# Redesigning a minibinder against a NIPSNAP domain protein

The target is a NIPSNAP domain-containing protein from Actinomycetes.

Target sequence: MHVRVTRYRLLPGTTEKAMALVKEHWIPMIRDAEGFRGFELMVSETDELIGILRFQTGDQGLAALEQSREWVFHHFGDLLAQPSEVLMGTIELEAWPTKGPTGS

Starting binder sequence: SVEELRRIWEEFVLTMPEEHQGRLRRLFEFMVRNPRDGDAPLEEFLAAAEGLTPQELAQLESQFAFVAHALEREANQ

Predicted complex (target, then binder):
């Protein structure tokens, strides 16, 4: 599982526009990409916007981002107050609840 | 200002592989000369990014997106 975590710092007053662009345009575009495993967008307790993007493999993630690069640049890039911070990696350990009806 | 953006970009360039630094400096000068050139900055970005690791590419892409649009805003003022 390959994960990309992006911390966005947006221009004042643009959060609603950014969320709408992500929900209405970017998510539909990326969710059909081969290897897509999930996307989460959180607002941190310090009001930072953080995206968490999951693909089966790093190569699939890179290919999908290459295909969306032009759209992201033209529609999302002008909302940025500073460069985004990006961390990428592979999930090497995960743990999930074991206590449910089936024990998983 | 363009001066502040040049400083930000140069600080970033120094974190990248030496063999790419010349290309990245040329990319910035292209962006300064062509702040409203539609897709042309993106094409120059892709050429400058050739051979970077995925993490280096992600870092460059983040810097490029911010700086390119900030330069466009400066040109519109």
């Amino acid at each position: 599982m390959h994960v990309r975590v992006t911390r966005y710092r947006l221009l004042p007053g643009t959060t609603e526009k950014a969320m709408a662009l992500v929900k209405e345009h970017w998510i539909p575009m990326i969710r059909d990409a081969e290897g897509f495993r999930g996307f989460e967008l959180m607002v941190s307790e310090t009001d930072e916007l953080i995206g968490i993007l999951r693909f089966q493999t790093g190569d699939q993630g890179l290919a999908a981002l290459e295909q969306s690069r032009e759209w992201v640049f033209h529609h999302f890039g002008d909302l940025l107050a500073q460069p985004s911070e990006v961390l990428m990696g592979t999930i090497e350990l995960e743990a999930w609840p074991t206590k449910g009806p089936t024990g998983s | 200002s363009v001066e502040e953006l040049r400083r930000i970009w140069e600080e970033f360039v120094l974190t990248m592989p030496e063999e790419h630094q010349g290309r990245l400096r040329r990319l910035f000068e292209f962006m300064v000369r062509n702040p409203r050139d539609g897709d042309a900055p993106l094409e120059e970005f892709l050429a400058a990014a050739e051979g970077l690791t995925p993490q280096e590419l992600a870092q460059l892409e983040s810097q490029f997106a911010f700086v390119a649009h900030a330069l466009e805003r400066e040109a519109n003022q």

All structures and binding outcomes described here are computed predictions, not measurements.

1. Problem: Binder L46, in helix 3, rests against target R69, while binder F66, in helix 4, nestles against the target loop L80, A81, Q82 and P83. What follows from L to Q at position 46 with F to M at position 66? Solution: The mutant is predicted to bind far worse, and the starting design remains the running best. No reliable bound arrangement emerges, and neither replacement can be singled out.

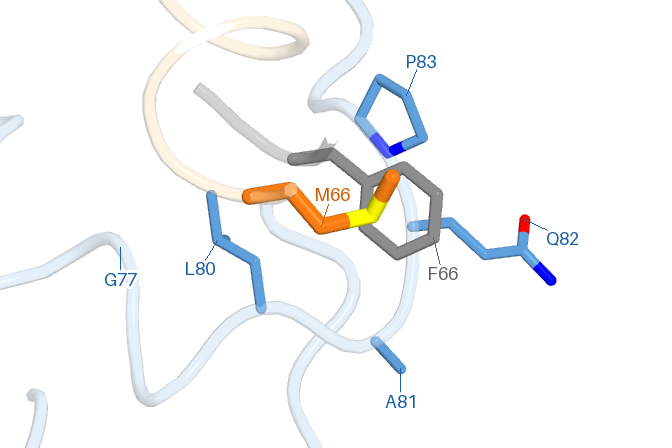
F to M at position 66 near target G77 and L80 to P83, with the old side chain gray, the new one orange and target residues blue. The close-ups each come from a single predicted structure, whose polar contacts are dashed; only those that persist from model to model count as bonds in the text.

2. Problem: Binder R73, in helix 4, grazes target L11, D78 and L80. How does R to F at position 73 fare with F to L at loop-facing position 66? Solution: The calculation strongly disfavors the pair. The binder's placement is uncertain, so its new contacts cannot be read.

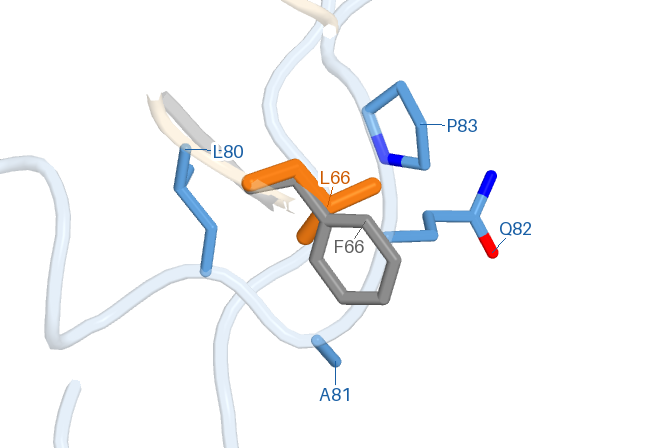
F to L at position 66, overlaid on the earlier pose, near target L80 to P83.

3. Problem: Against that same target loop, what does F to L at position 66 do alone? Solution: The predicted effect is strongly negative, again without a dependable pose. Leucine is still hydrophobic, so the loop probably needs the broad, flat surface of the ring.

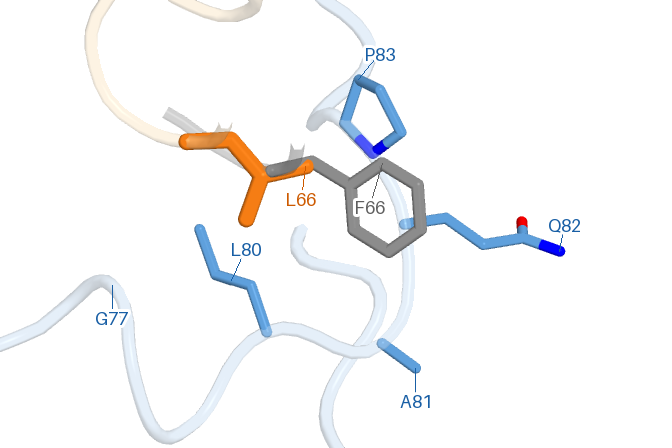
F to L at position 66 near target G77 and L80 to P83.

4. Problem: Binder A68, in helix 4, lies against target F73. What about A to T at position 68, with R to Y at the lightly engaged position 73? Solution: This mutant is a poorer predicted binder. T68 only brushes target F73, binder Y73 finds no lasting partner, and binder D39 loses its hydrogen bond to target H74. Contacts appear elsewhere, suggesting that the binder shifts, perhaps to accommodate the branched threonine.

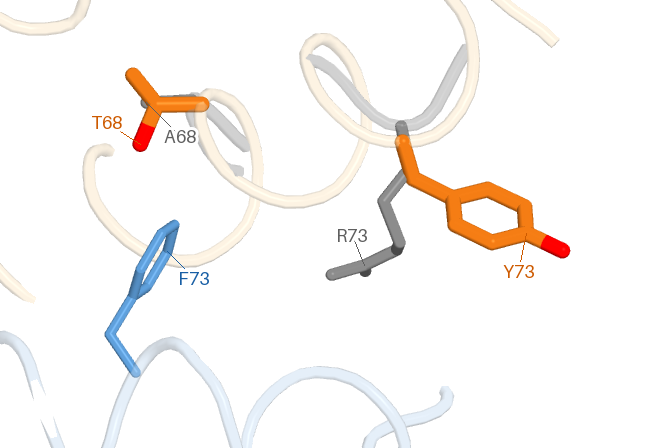
R to Y at position 73 and A to T at position 68 near target F73, with the old binder overlaid on the new pose.

5. Problem: Binder H69, in helix 4, touches target F73, G77 and D78 and hydrogen-bonds to the F73 backbone. What comes of H to R at position 69 with F to R at loop-facing position 66? Solution: Predicted binding is far weaker, and no trustworthy pose is found. Two long, charged side chains probably substitute poorly for packed rings, though their effects are not separated.

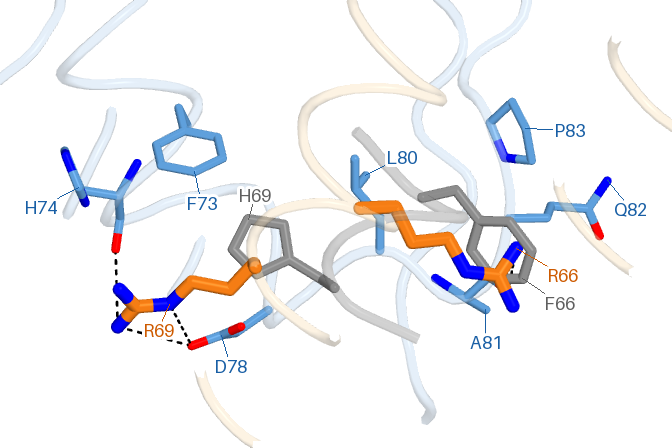
H to R at position 69 and F to R at position 66 near target F73, H74, D78 and L80 to P83.

6. Problem: Binder A68 and H69 both meet target F73. What if both grow, through A to L at position 68 and H to Y at position 69? Solution: The pair is strongly disfavored by the calculation. Y69 keeps the histidine's partners and adds target H74, but L68 has no stable contact, and binder L42 and L46 leave target R69. The added bulk may disturb how helix 3 sits.

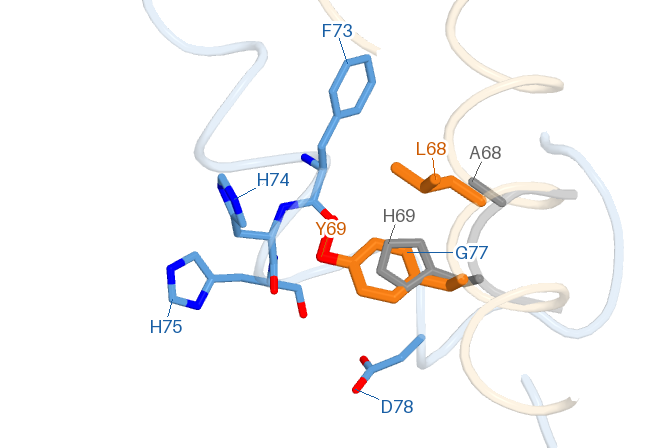
H to Y at position 69 and A to L at position 68 near target F73, H74, H75, G77 and D78.

7. Problem: Binder F64, in helix 4, also leans on target F73. What does F to A at position 64 do? Solution: The mutant is predicted to bind worse. The contact disappears, and binder L42 loses target R69 and E70, despite gains elsewhere along helices 1 and 4. A methyl group is probably too short to replace the packing between two rings.

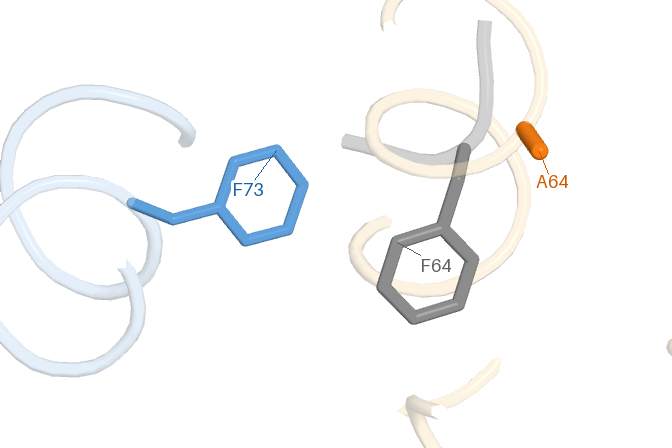
F to A at position 64 near target F73.

8. Problem: Binder S62, in helix 4, touches target S84, and binder H69 spans target F73, G77 and D78. How do S to T at position 62 and H to Y at position 69 fare? Solution: The predicted effect is negative. T62 hydrogen-bonds to the target S84 backbone and reaches V86. Y69 trades the backbone bond at target F73 for a bond to D78, while binder D39 loses target H74. The new hydrogen bonds apparently do not repay the losses.

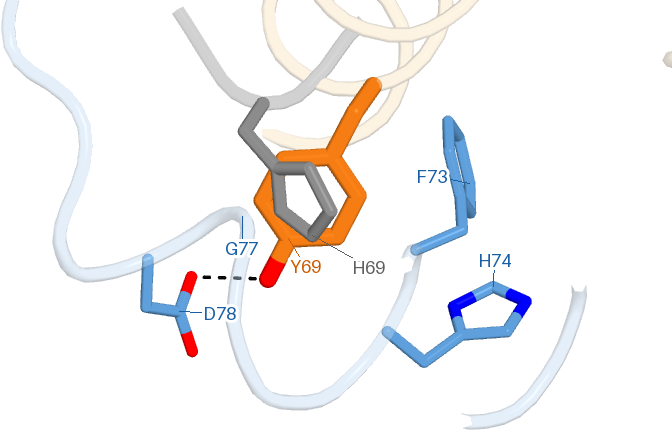
H to Y at position 69 near target F73, H74, G77 and D78.

9. Problem: Binder A65, in helix 4, only skims target F73, G77 and L80. What happens with A to I at position 65? Solution: The mutant is predicted to bind better and becomes the running best. I65 settles against target G77. Glycine has no side chain, so it probably leaves room that the larger hydrophobic isoleucine fills.

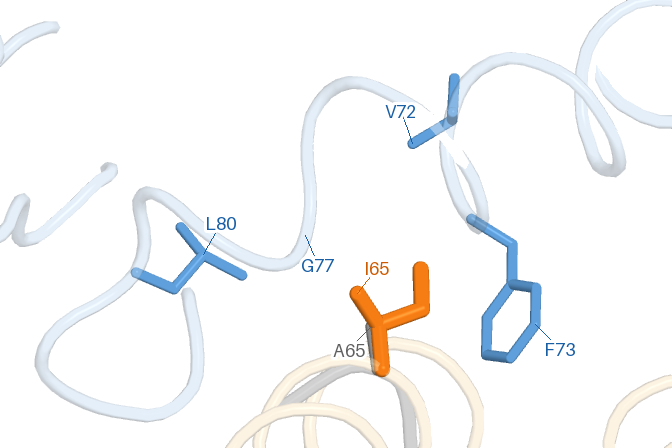
A to I at position 65 near target V72, F73, G77 and L80.

10. Problem: Binder R73 now hydrogen-bonds to the target D78 backbone, and binder F66 still covers the loop. What about F to H at position 66 with R to H at position 73? Solution: This is a far poorer predicted binder. H66 keeps target Q82 and P83 but loses L80 and A81, and binder H73 holds no contact. Histidine may be too small and polar for the first site and too short for the second.

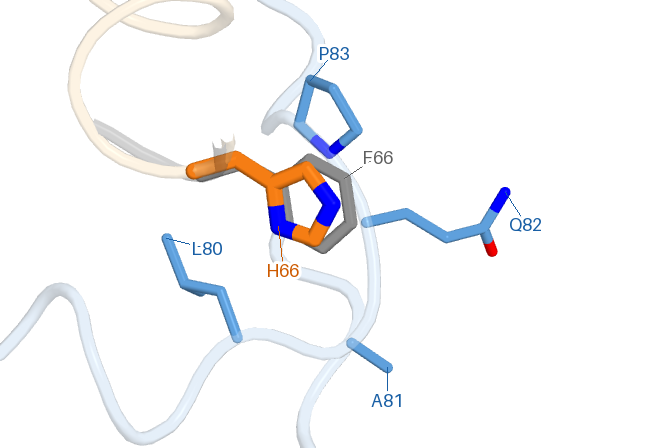
F to H at position 66 near target L80 to P83.

11. Problem: In helix 4, binder P54 touches target L62, and binder E61 forms a salt bridge with target R69. What follows from P to I at position 54 and E to F at position 61? Solution: The calculation disfavors them. I54 adds target M88, and F61 lies against target R69 and V72, but the salt bridge is gone and binder A58 leaves target V86. The charge pair may be worth more than the extra hydrophobic contact.

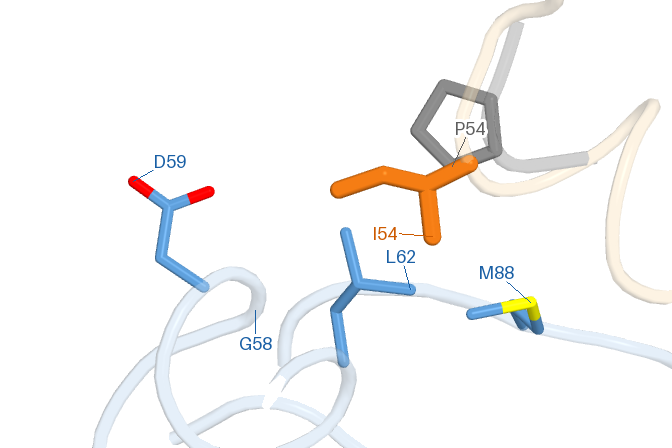
P to I at position 54 near target G58, D59, L62 and M88.

12. Problem: Binder L46 touches target R69, and binder I65 covers target G77. What do L to K at position 46 and I to A at position 65 do? Solution: The mutant is predicted to bind far more weakly. K46 disengages and A65 hardly reaches the target, although binder R73 gains a salt bridge to target D78. Reopening the space at 65 and placing lysine near a positive arginine probably both hurt.

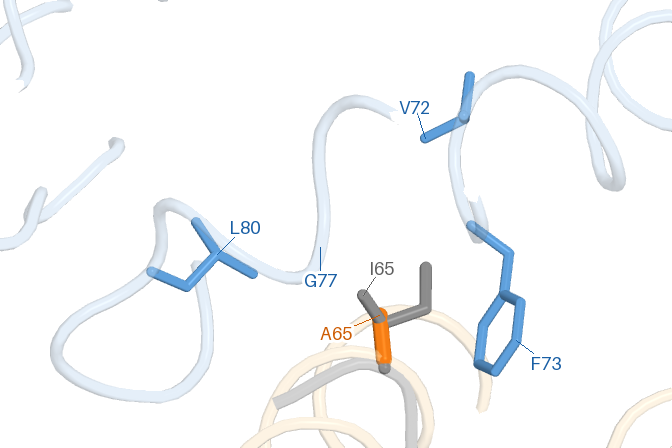
I to A at position 65 near target V72, F73, G77 and L80.

13. Problem: Binder L46 and A68 meet target R69 and F73, respectively. How does L to Y at position 46 fare with A to D at position 68? Solution: Predicted binding is worse. Both new residues keep those partners, but binder I65 moves from target G77 to V72 and F73. A carboxylate pressed against a nonpolar ring is one plausible cost.

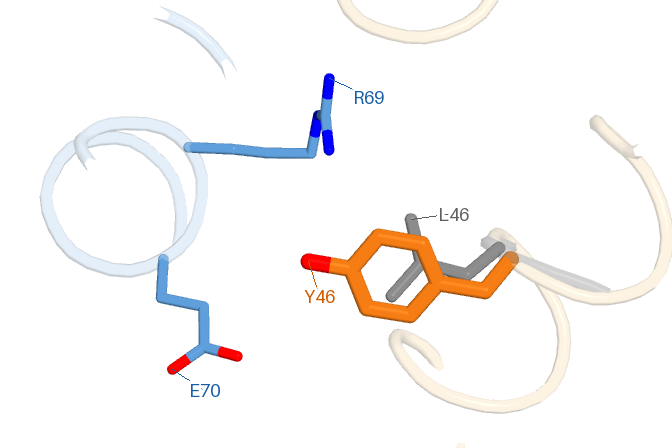
L to Y at position 46 near target R69 and E70.

14. Problem: Binder Q21, in helix 2, has no regular target partner, while binder L42, in helix 3, lies across target R69 and E70. What comes of Q to R at position 21 with L to F at position 42? Solution: The predicted effect is negative. R21 stays unengaged, and F42 additionally reaches target F73. However, binder L46 loses target R69 and binder I65 loses target G77, which may outweigh the gains.

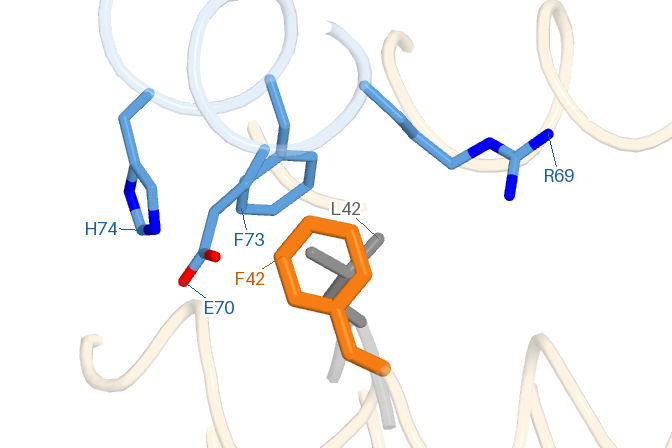
L to F at position 42 near target R69, E70, F73 and H74.

15. Problem: Binder Q55, in helix 4, touches target M88 and hydrogen-bonds to the target V86 backbone. What if Q to F at position 55 accompanies L to F at position 42? Solution: Predicted binding is about unchanged, and the running best stays. F42 again reaches target F73, while F55 keeps target M88 but has no side-chain group to form the hydrogen bond. Gain and loss may cancel.

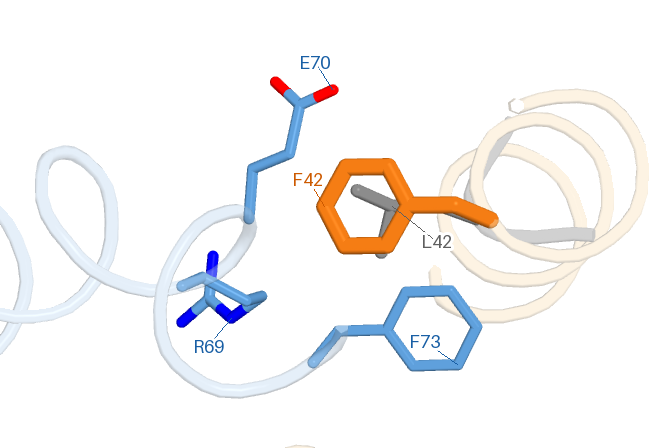
L to F at position 42 near target R69, E70 and F73.

16. Problem: Binder G38, in helix 3, grazes target F73 and H74, and binder Q63, in helix 4, touches target P83. What about G to L at position 38 with Q to A at position 63? Solution: The calculation favors this mutant, which becomes the running best. Binder L38 and I65 now both press on target F73. A63 largely withdraws from target P83, which binder F12 now contacts. Fuller hydrophobic cover of F73 is a likely reason, but either replacement could contribute.

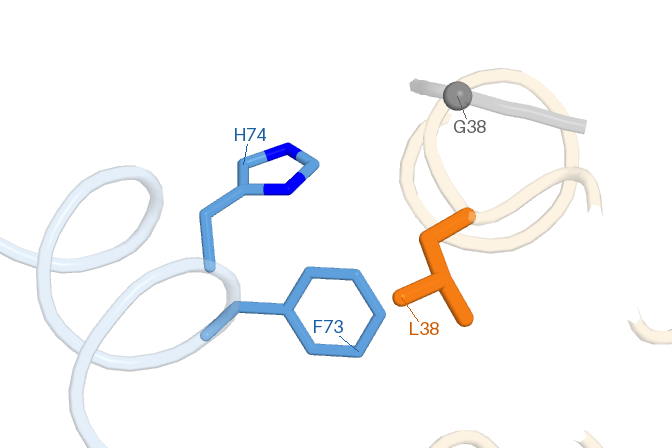
G to L at position 38 near target F73 and H74, with the old binder overlaid on the new pose.

17. Problem: Binder E11, in helix 1, makes no persistent target contact. What does the charge reversal E to R at position 11 do? Solution: The predicted effect is about neutral, and the replacement is not kept. R11 finds no partner either, so its charge probably matters little to the interface.

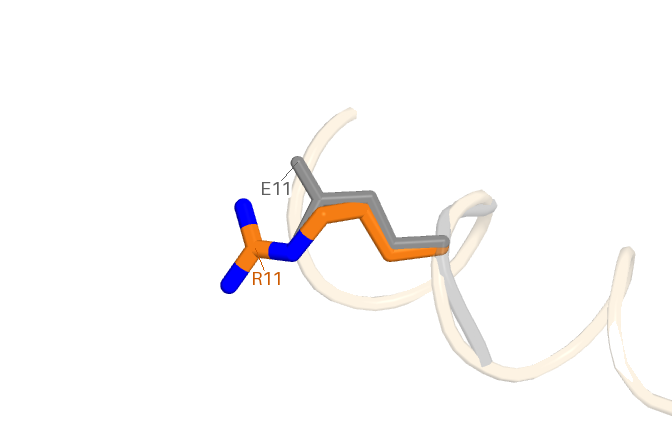
E to R at position 11, with no target residue close enough to draw.

18. Problem: Binder A68 still sits against target F73. What happens with A to R at position 68 alone? Solution: The mutant is predicted to bind far worse. R68 holds no contact, binder F12 leaves target P83, and binder L46 and E61 lose their packing against target R69. Since every mutant with a larger residue here is disfavored, the site probably has little spare room.

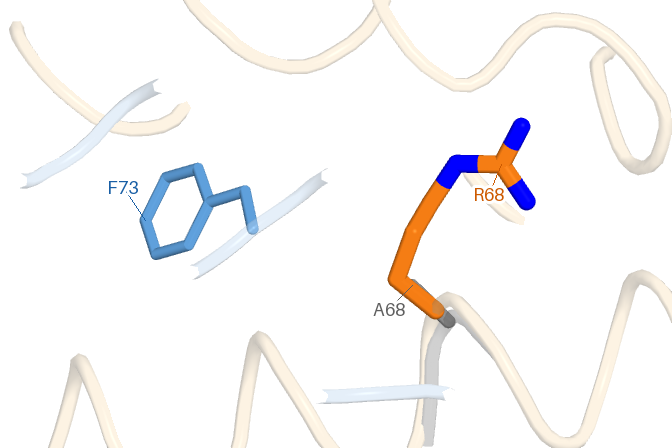
A to R at position 68 near target F73.

19. Problem: Binder F12, in helix 1, touches target P83, and binder L42 now meets target E70 and F73. How do F to L at position 12 and L to F at position 42 fare? Solution: The mutant is predicted to bind more tightly and becomes the running best. L12 releases P83, F42 spans target R69, E70 and F73, binder F45 regains target R69, and binder H69 regains packing against target F73. The ring may consolidate this patch, but its mixed history suggests that its value depends on the accompanying replacements.

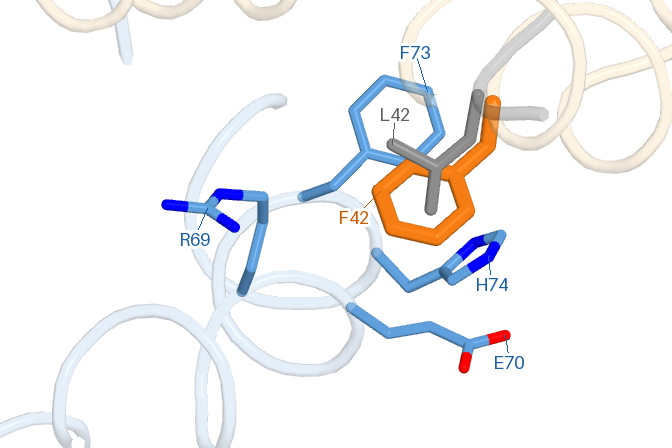
L to F at position 42 near target R69, E70, F73 and H74.

The overall best is this last mutant, predicted to bind far better than the start, with a confidently modelled interface. It carries F to L at position 12, G to L at position 38, L to F at position 42, Q to A at position 63 and A to I at position 65.

Final binder sequence: SVEELRRIWEELVLTMPEEHQGRLRRLFEFMVRNPRDLDAPFEEFLAAAEGLTPQELAQLESAFIFVAHALEREANQ

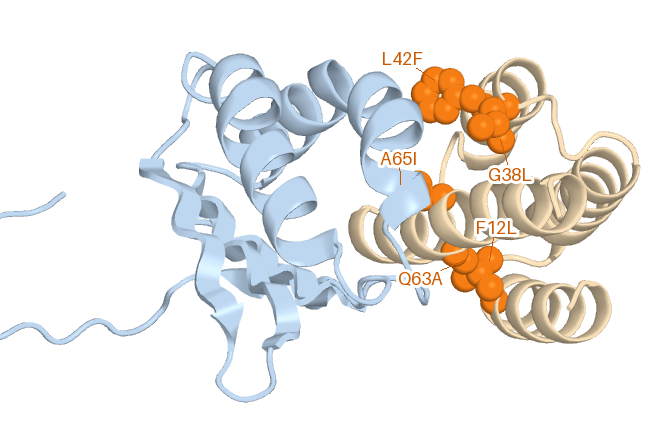
The final complex, with the target pale blue, the binder pale orange and side chains that differ from the start as orange spheres.

The predictions favor a binder whose helices 3 and 4 surround target F73 with well-fitted hydrophobic side chains. That means an aromatic ring at 64, isoleucine at 65 reaching over target G77, and a small alanine at 68. Leucine at 38 and phenylalanine at 42 join this cluster, although each is favored only as part of a pair. The target loop from L80 to P83 prefers phenylalanine at binder position 66, where even leucine is strongly disfavored.

Around this core, the predictions favor keeping the polar contacts: binder E61 with target R69, binder D39 with target H74, and binder H69 and R73 with the target backbone. The evidence here is less direct, since none of these residues is replaced alone. The calculation disfavors enlarging position 68 or removing the rings at 64 and 66 and, less certainly, replacing the binder's L46 or H69. Extra contacts are best avoided when they come at the expense of established packing, hydrogen bonds or the salt bridge.